Q: What surface of the target, an ABM domain-containing protein, does this nanobody cover?

A: A patch of strands and neighboring loops, mixing aromatic and acidic side chains. All structures and binding effects here are computed, not measured.

Q: The target is: MTNRIQTVFGTQAVLRTLLHNQDQQFLLAPSNHGADYALLDLSGTGKYAMPVSYRPIILTGQVALNEYIHFMHFGLTSDDVAVFEANMAKLIDQRDQYPGVGMMCLMREEGPEVNYMLMTSWLRGSNYFALKTTPAFKPLQAFTNRAASANGYFETGYKVVDPATLN

The starting nanobody is: QVQLVESGGGLVQAGGSLRLSCAASGFSNFVWRMEWYRQAPGKEREGVAAIYGNGHGTRYADSVKGRFTISRDNAKNTVYLQMNSLKPEDTAVYYCNVFLRRSGRVMERYWGQGTQVTVSA

This is the structural model for those sequences.
Amino acid sequence: MTNRIQTVFGTQAVLRTLLHNQDQQFLLAPSNHGADYALLDLSGTGKYAMPVSYRPIILTGQVALNEYIHFMHFGLTSDDVAVFEANMAKLIDQRDQYPGVGMMCLMREEGPEVNYMLMTSWLRGSNYFALKTTPAFKPLQAFTNRAASANGYFETGYKVVDPATLN
Amino acid sequence: QVQLVESGGGLVQAGGSLRLSCAASGFSNFVWRMEWYRQAPGKEREGVAAIYGNGHGTRYADSVKGRFTISRDNAKNTVYLQMNSLKPEDTAVYYCNVFLRRSGRVMERYWGQGTQVTVSA
Repeated sequence: MTNRIQTVFGTQAVLRTLLHNQDQQFLLAPSNHGADYALLDLSGTGKYAMPVSYRPIILTGQVALNEYIHFMHFGLTSDDVAVFEANMAKLIDQRDQYPGVGMMCLMREEGPEVNYMLMTSWLRGSNYFALKTTPAFKPLQAFTNRAASANGYFETGYKVVDPATLN
Repeated sequence: QVQLVESGGGLVQAGGSLRLSCAASGFSNFVWRMEWYRQAPGKEREGVAAIYGNGHGTRYADSVKGRFTISRDNAKNTVYLQMNSLKPEDTAVYYCNVFLRRSGRVMERYWGQGTQVTVSA
């Protein structure tokens, strides 16, 4: 397992210049207006000026081109760690039961704060939203509320760009 | 409406110092990450420094490490870039940006209009 996953934000034009490994680098187009593109690098060896770096805790499945990918950021406290990771492990352990699922990755943001990112990929965005309505997701919903009270919760959606469609 | 206003740019001789400020308004207190970028004439915009969390995490481009210091004042939603030992190659328009959650739960990135820094030999 790689010890580091990196993301870099920017315009499509700038991020395209950083792509050199089709198997481990992915260009992500934002689902929301106003959000930047992202480059997702699973190699652990990227050299970027301004990365956001994560250490994967659980990584299952694979990302594919044209899929929907969703990031959920949880700013938590040290008291939350054991319970949060246990609930996330339970959610991810059932991965193969979620229609349209690709990758599920729980990762810890590098740095002094207790920040987690849940990265999941799906055949379509509707598959992700369907997961949110299941009983398996309910324990995680409590952590979105907890992180929101500490102003540490956010989420972002993307589509994985097929480089062959770029000019 | 989110607004970012950079200030503190100007003309300075090599070896001098400047302090840039970026005041952010129009959102809640949650800011995931604030960054400084710069763009020299004829070059692509490049990252300079980043600060995240409650100000405890910082990162610098190699070309400015040891000379520049990023800091923030969470109460004022303002990020600073202290630039010391300035060199002519630091001449650029400096932009701040912020990753924030306004009132919903979606992270967004906003850019300022930039402030010019010119370092004479």

Numbering runs sequentially along each chain, without an antibody scheme. Binder F30, in CDR1, rests against target N151, G152 and F154. Does F30N make the nanobody a weaker binder?

A: Yes, it is predicted weaker, with no reliable placement. Asparagine probably cannot replace the ring's packing. The starting design remains the parent, meaning the best so far.

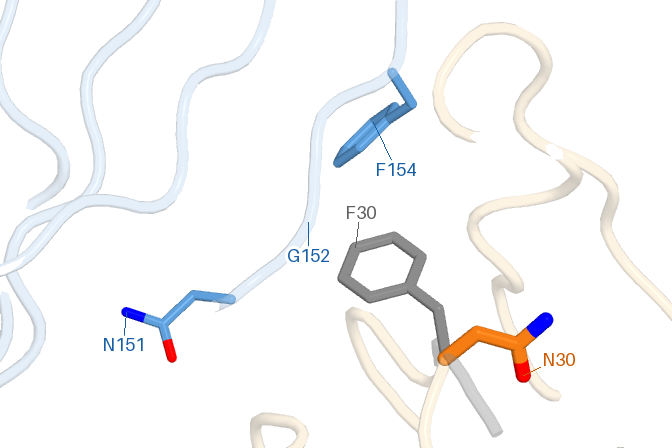
F30N near target N151, G152 and F154, with the old side chain gray, the new orange and target residues blue. Here and below, any dashes link polar atoms that lie close in one sampled model; the description keeps to bonds found in a majority of the models.

Q: In CDR2, Y52 grazes target E109 and E110; in CDR3, M107 lies against target F154. How would Y52T/M107L change the interaction?

A: It would strengthen it in the model, making this the parent. T52 hydrogen-bonds to target E113 and L107 keeps methionine's contact, while H56 leaves target P112. The new bond may help, but neither mutation is isolated.

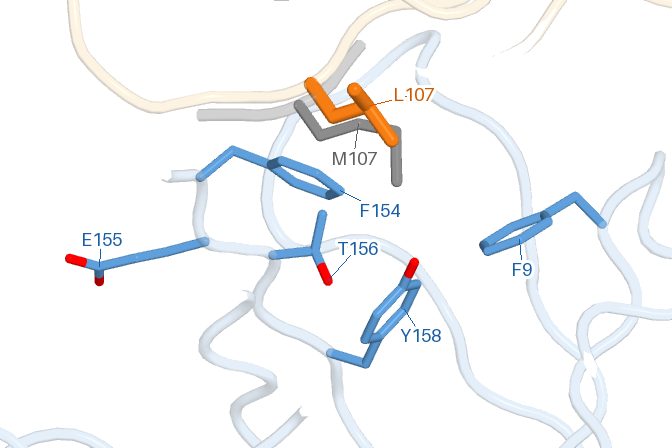
M107L beside target F9, F154 and T156.

Q: Framework A49 brushes target M50, and CDR3's R109 forms a salt bridge with target D36. What does A49M/R109N do to affinity?

A: Nothing meaningful is predicted, so the parent stays. N109 hydrogen-bonds to target D36, and H56 replaces T52 in bonding to target E113. Gains and losses may cancel.

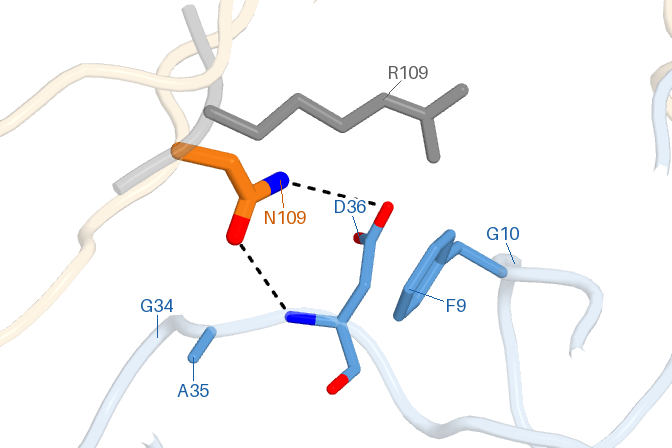
R109N beside target F9 and D36.

Q: F30 meets target G152 and F154, framework V48 skims target M50, T52 bonds to target E113, and R109 pairs with target D36. Does F30Y/V48A/T52L/R109M weaken binding?

A: Yes, greatly, by prediction, and the mutant is dropped. Its placement is uncertain, though removing polar partners from two carboxylates could contribute.

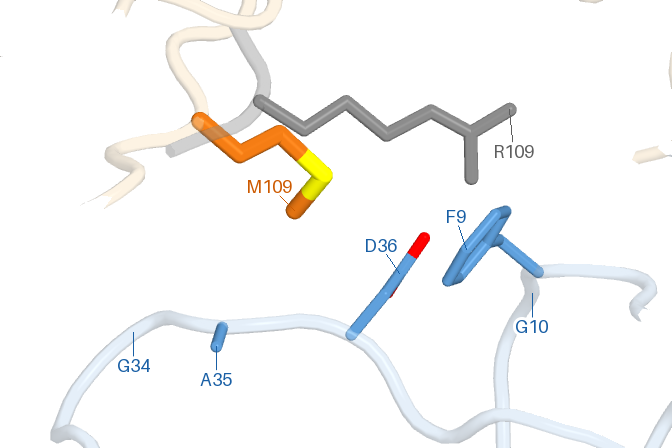
R109M near target F9, A35 and D36.

Q: CDR3's V106 grazes target N32 and E155, while T52 holds target E113 and L107 contacts target F154. How would T52H/V106S/L107H change the interaction?

A: It would weaken it sharply, leaving no dependable modelled complex, so the parent stays. A polar histidine may suit that phenylalanine less well than leucine does.

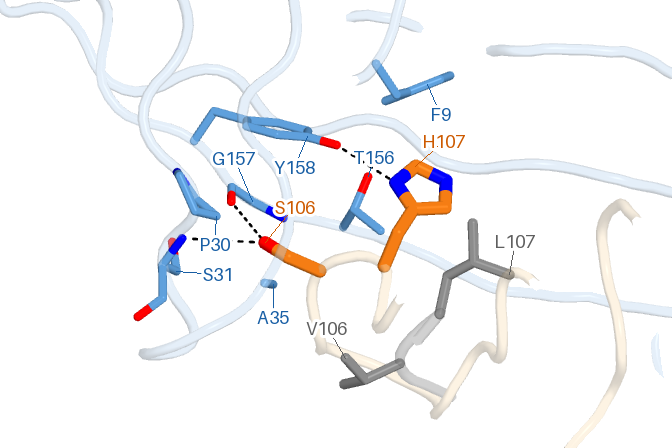
L107H and V106S near target F9, A35 and T156.

Q: What does V106P alone, at that light contact with target N32 and E155, do to affinity?

A: It lowers predicted affinity and is dropped. P106 settles against target N32, but F30 leaves target F154, and R101 and R105 lose hydrogen bonds to target Y153 and N145, respectively. Rigid proline may distort the loop.

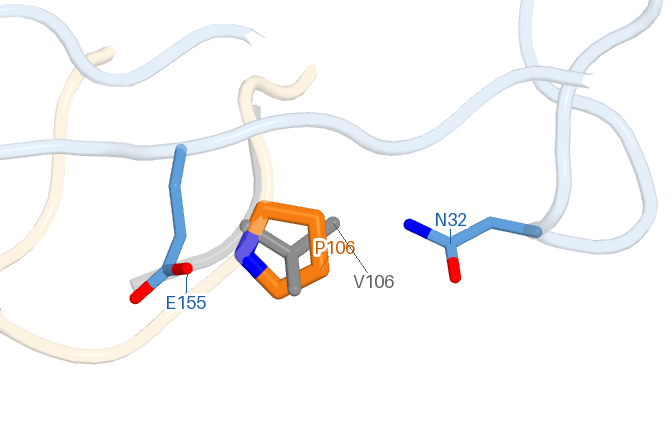
V106P beside target N32 and E155.

Q: Framework G47 skims target A49 and M50, and F30 meets target G152 and F154. CDR3's R105 touches target N145 and Y153 and pairs backbones with target E155. Does F30Y/G47A/R105K weaken binding?

A: Yes, it is predicted far weaker, and the parent stays. With no trustworthy placement, contacts cannot explain why such conservative mutations cost so much.

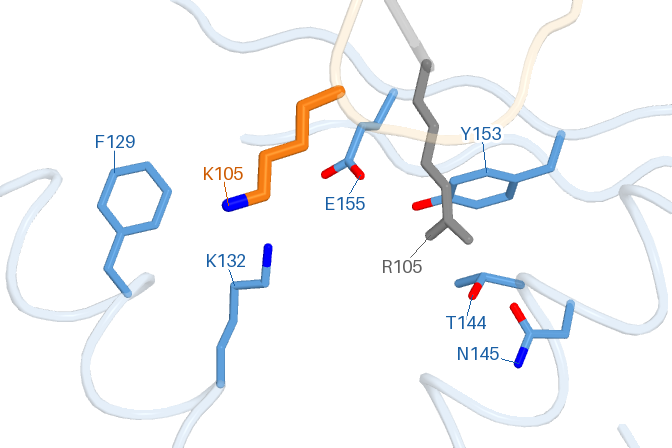
R105K near target N145, Y153 and E155.

Q: How would G47R/T52Q/V106L change the interaction, given T52's bond to target E113 and the glancing contacts of G47 and V106?

A: It would weaken it greatly in the model, and is discarded. No clear binding arrangement emerges; all three side chains grow, so crowding is possible.

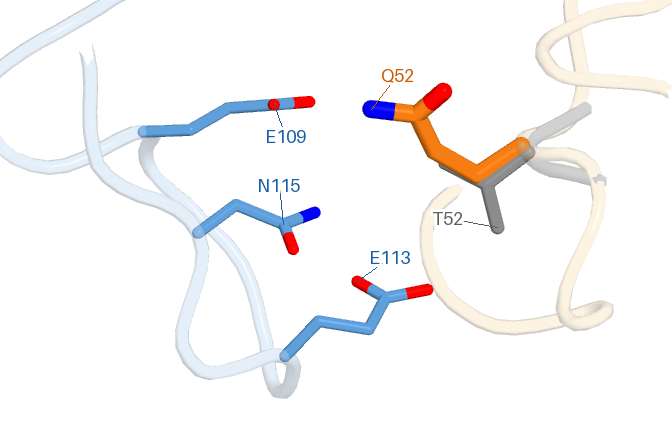
T52Q laid onto the parent's pose, near target E109, E113 and N115.

Q: What does V48A alone do to affinity, where valine only brushes target M50?

A: Predicted affinity holds steady, and the parent stays. A48 keeps that faint contact, though R59 loses its bond to target A49's backbone. The earlier loss with F30Y/V48A/T52L/R109M therefore probably involves the other mutations.

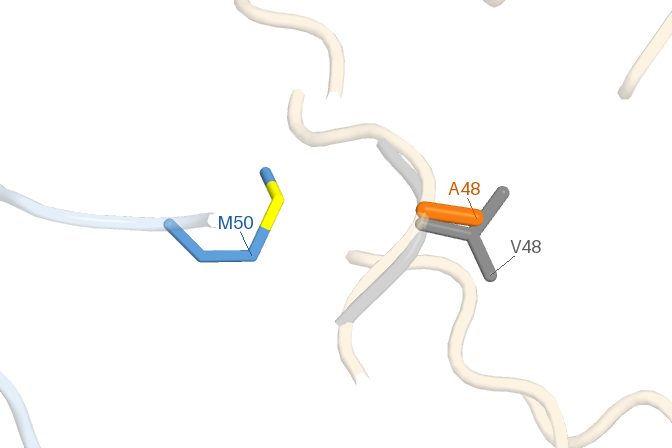
V48A beside target M50.

Q: R105 bonds to target N145, leans on target Y153 and pairs backbones with target E155. Does R105S weaken binding?

A: No, it is predicted stronger and becomes the parent. Serine gives up target N145, keeps the other contacts, and adds packing and a hydrogen bond with target E155. A short hydroxyl side chain seems to fit this strand better.

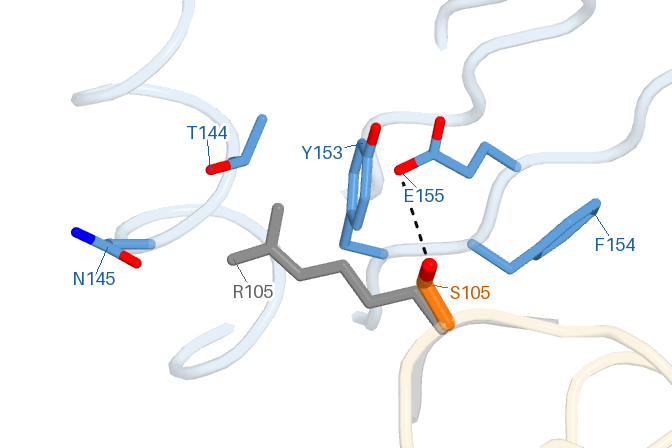
R105S beside target N145, Y153 and E155.

Q: CDR1's N29 has no lasting contact. T52 bonds to target E113, S105 to target E155, and R109 to target F9 and D36. How would N29K/T52S/S105G/R109S change the interaction?

A: It would weaken it severely, by prediction, so the parent stays. The mutant cannot be placed reliably; disturbing several polar contacts together may be too costly.

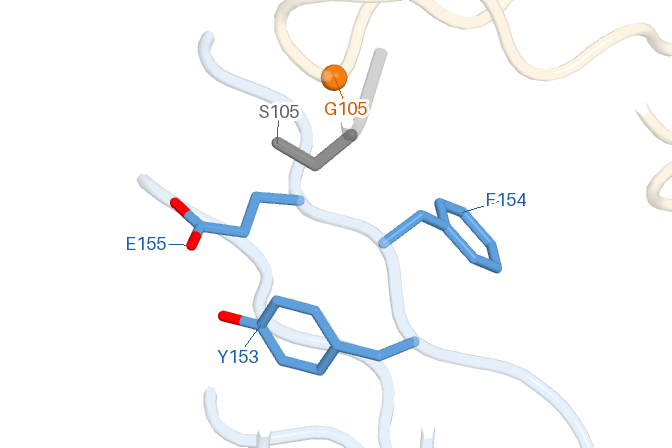
S105G near target Y153, F154 and E155.

Q: CDR2's A50 just reaches target M50, and V106 grazes target E155. What does A50S/V106G do to affinity?

A: It raises computed affinity, and both mutations carry forward. G106 pairs backbones with target E155, while S50 stays marginal. R33 gains a salt bridge to target E109, although F30 leaves target G152 and F154. Glycine's flexibility may let CDR3 resettle, but its share is unknown.

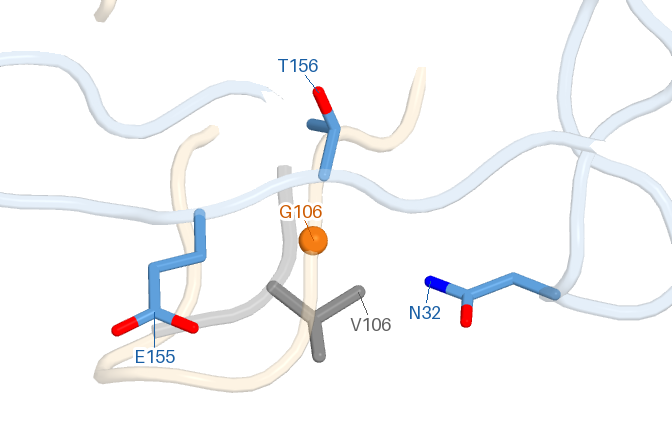
V106G beside target N32, E155 and T156.

Q: CDR2's N54 bonds to target E113. In CDR3, F99 rests on target F9, R101 contacts target N151, G152 and F154, and E108 has no steady partner. Does N54S/F99M/R101K/E108K weaken binding?

A: No, it is predicted stronger and becomes the parent. S54, M99 and K101 retain target E113, F9 and F154, respectively. K108 takes over R109's salt bridge with target D36. Reversing a negative charge near that aspartate plausibly helps, though all four mutations arrive together.

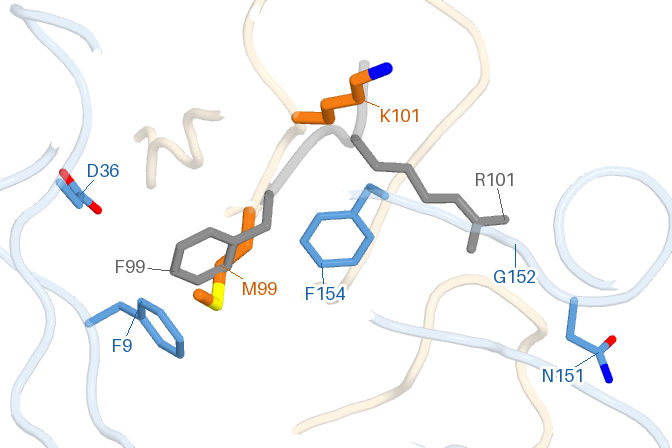
R101K and F99M near target F9, N151 and F154.

Q: S50 skims target M50, and G106 now lightly touches target N32, A35, E155 and T156. How would S50V/G106L change the interaction?

A: It would weaken it greatly in the model, so the parent stays. V50 and L106 press against target M50 and A35, but F30 loses target F154 and H56 loses target E113. Extra bulk may displace the loops.

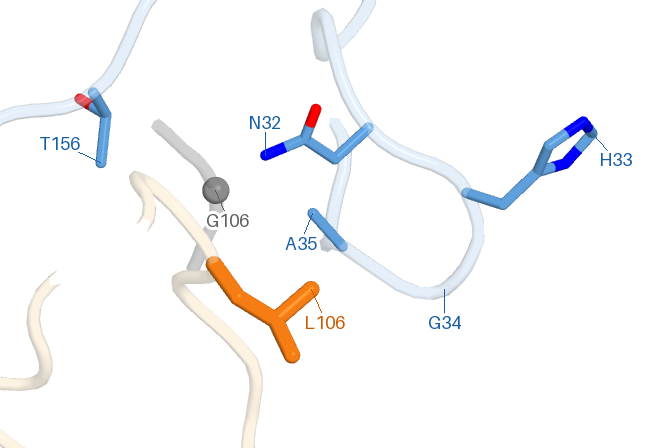
G106L near target N32, A35 and T156.

Q: CDR3's R102 lies against target G34 and A35, and R109 hydrogen-bonds with target F9 and D36. What does R102S/R109Q do to affinity?

A: Nothing meaningful, by prediction, and neither is kept. S102 bonds to target N32, while Q109 preserves arginine's bonds and adds one to target D36. These two positive charges appear dispensable.

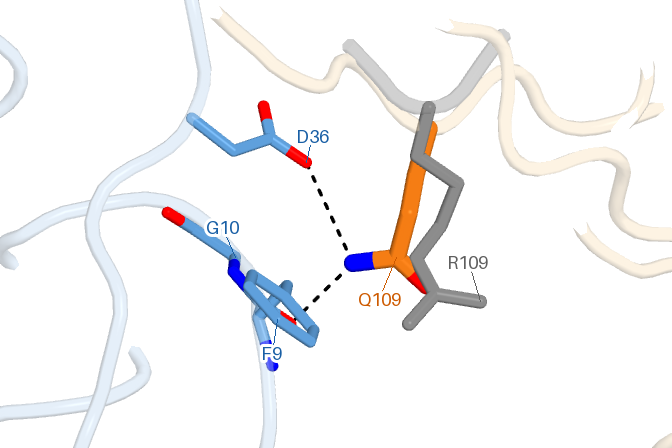
R109Q beside target F9, G10 and D36.

Q: Those arginines keep their contacts in the parent, where S105 touches target T156 and pairs backbones with target G157. Does R102L/S105G/R109S weaken binding?

A: No, it is predicted stronger and is kept. L102 rests on target A35, G105's backbone bonds to target N32, and S109 bonds to target D36 through both backbone and side chain. S105G/R109S also appears in a mutant predicted far weaker, so the accompanying mutations or CDR3's shifted contacts probably matter.

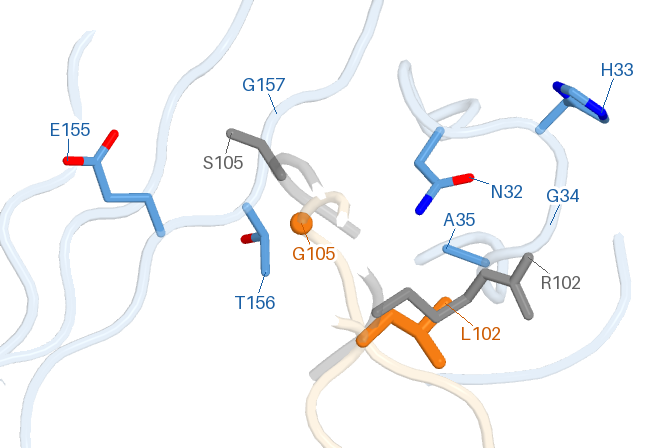
S105G and R102L near target N32, A35 and T156.

Q: Which design is best overall?

A: That mutant, predicted to bind far better than the start, with a confidently modelled interface. It carries A50S/Y52T/N54S/F99M/R101K/R102L/R105G/V106G/M107L/E108K/R109S.

Its sequence is: QVQLVESGGGLVQAGGSLRLSCAASGFSNFVWRMEWYRQAPGKEREGVASITGSGHGTRYADSVKGRFTISRDNAKNTVYLQMNSLKPEDTAVYYCNVMLKLSGGGLKSYWGQGTQVTVSA

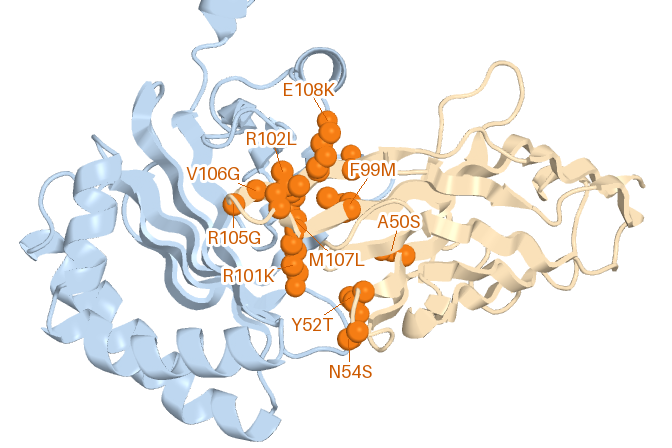
The final complex, target pale blue and binder pale orange, with side chains that differ from the start as orange spheres.

Q: What does this target want from a binder?

A: The predictions favor a hydrophobic center, with binder W32, M99 and L107 together covering target F9 and F154. Around it, they favor polar or positive partners for the acids: binder T52 and S54 for target E113, binder R33 for target E109, and binder K108 and S109 for target D36. Small residues suit binder positions 105 and 106.

They disfavor asparagine at binder position 30 and proline at 106. Less certainly, because those mutations come in groups, they argue against bulk at 47, 50, 52 and 106, tyrosine at 30 and histidine at 107.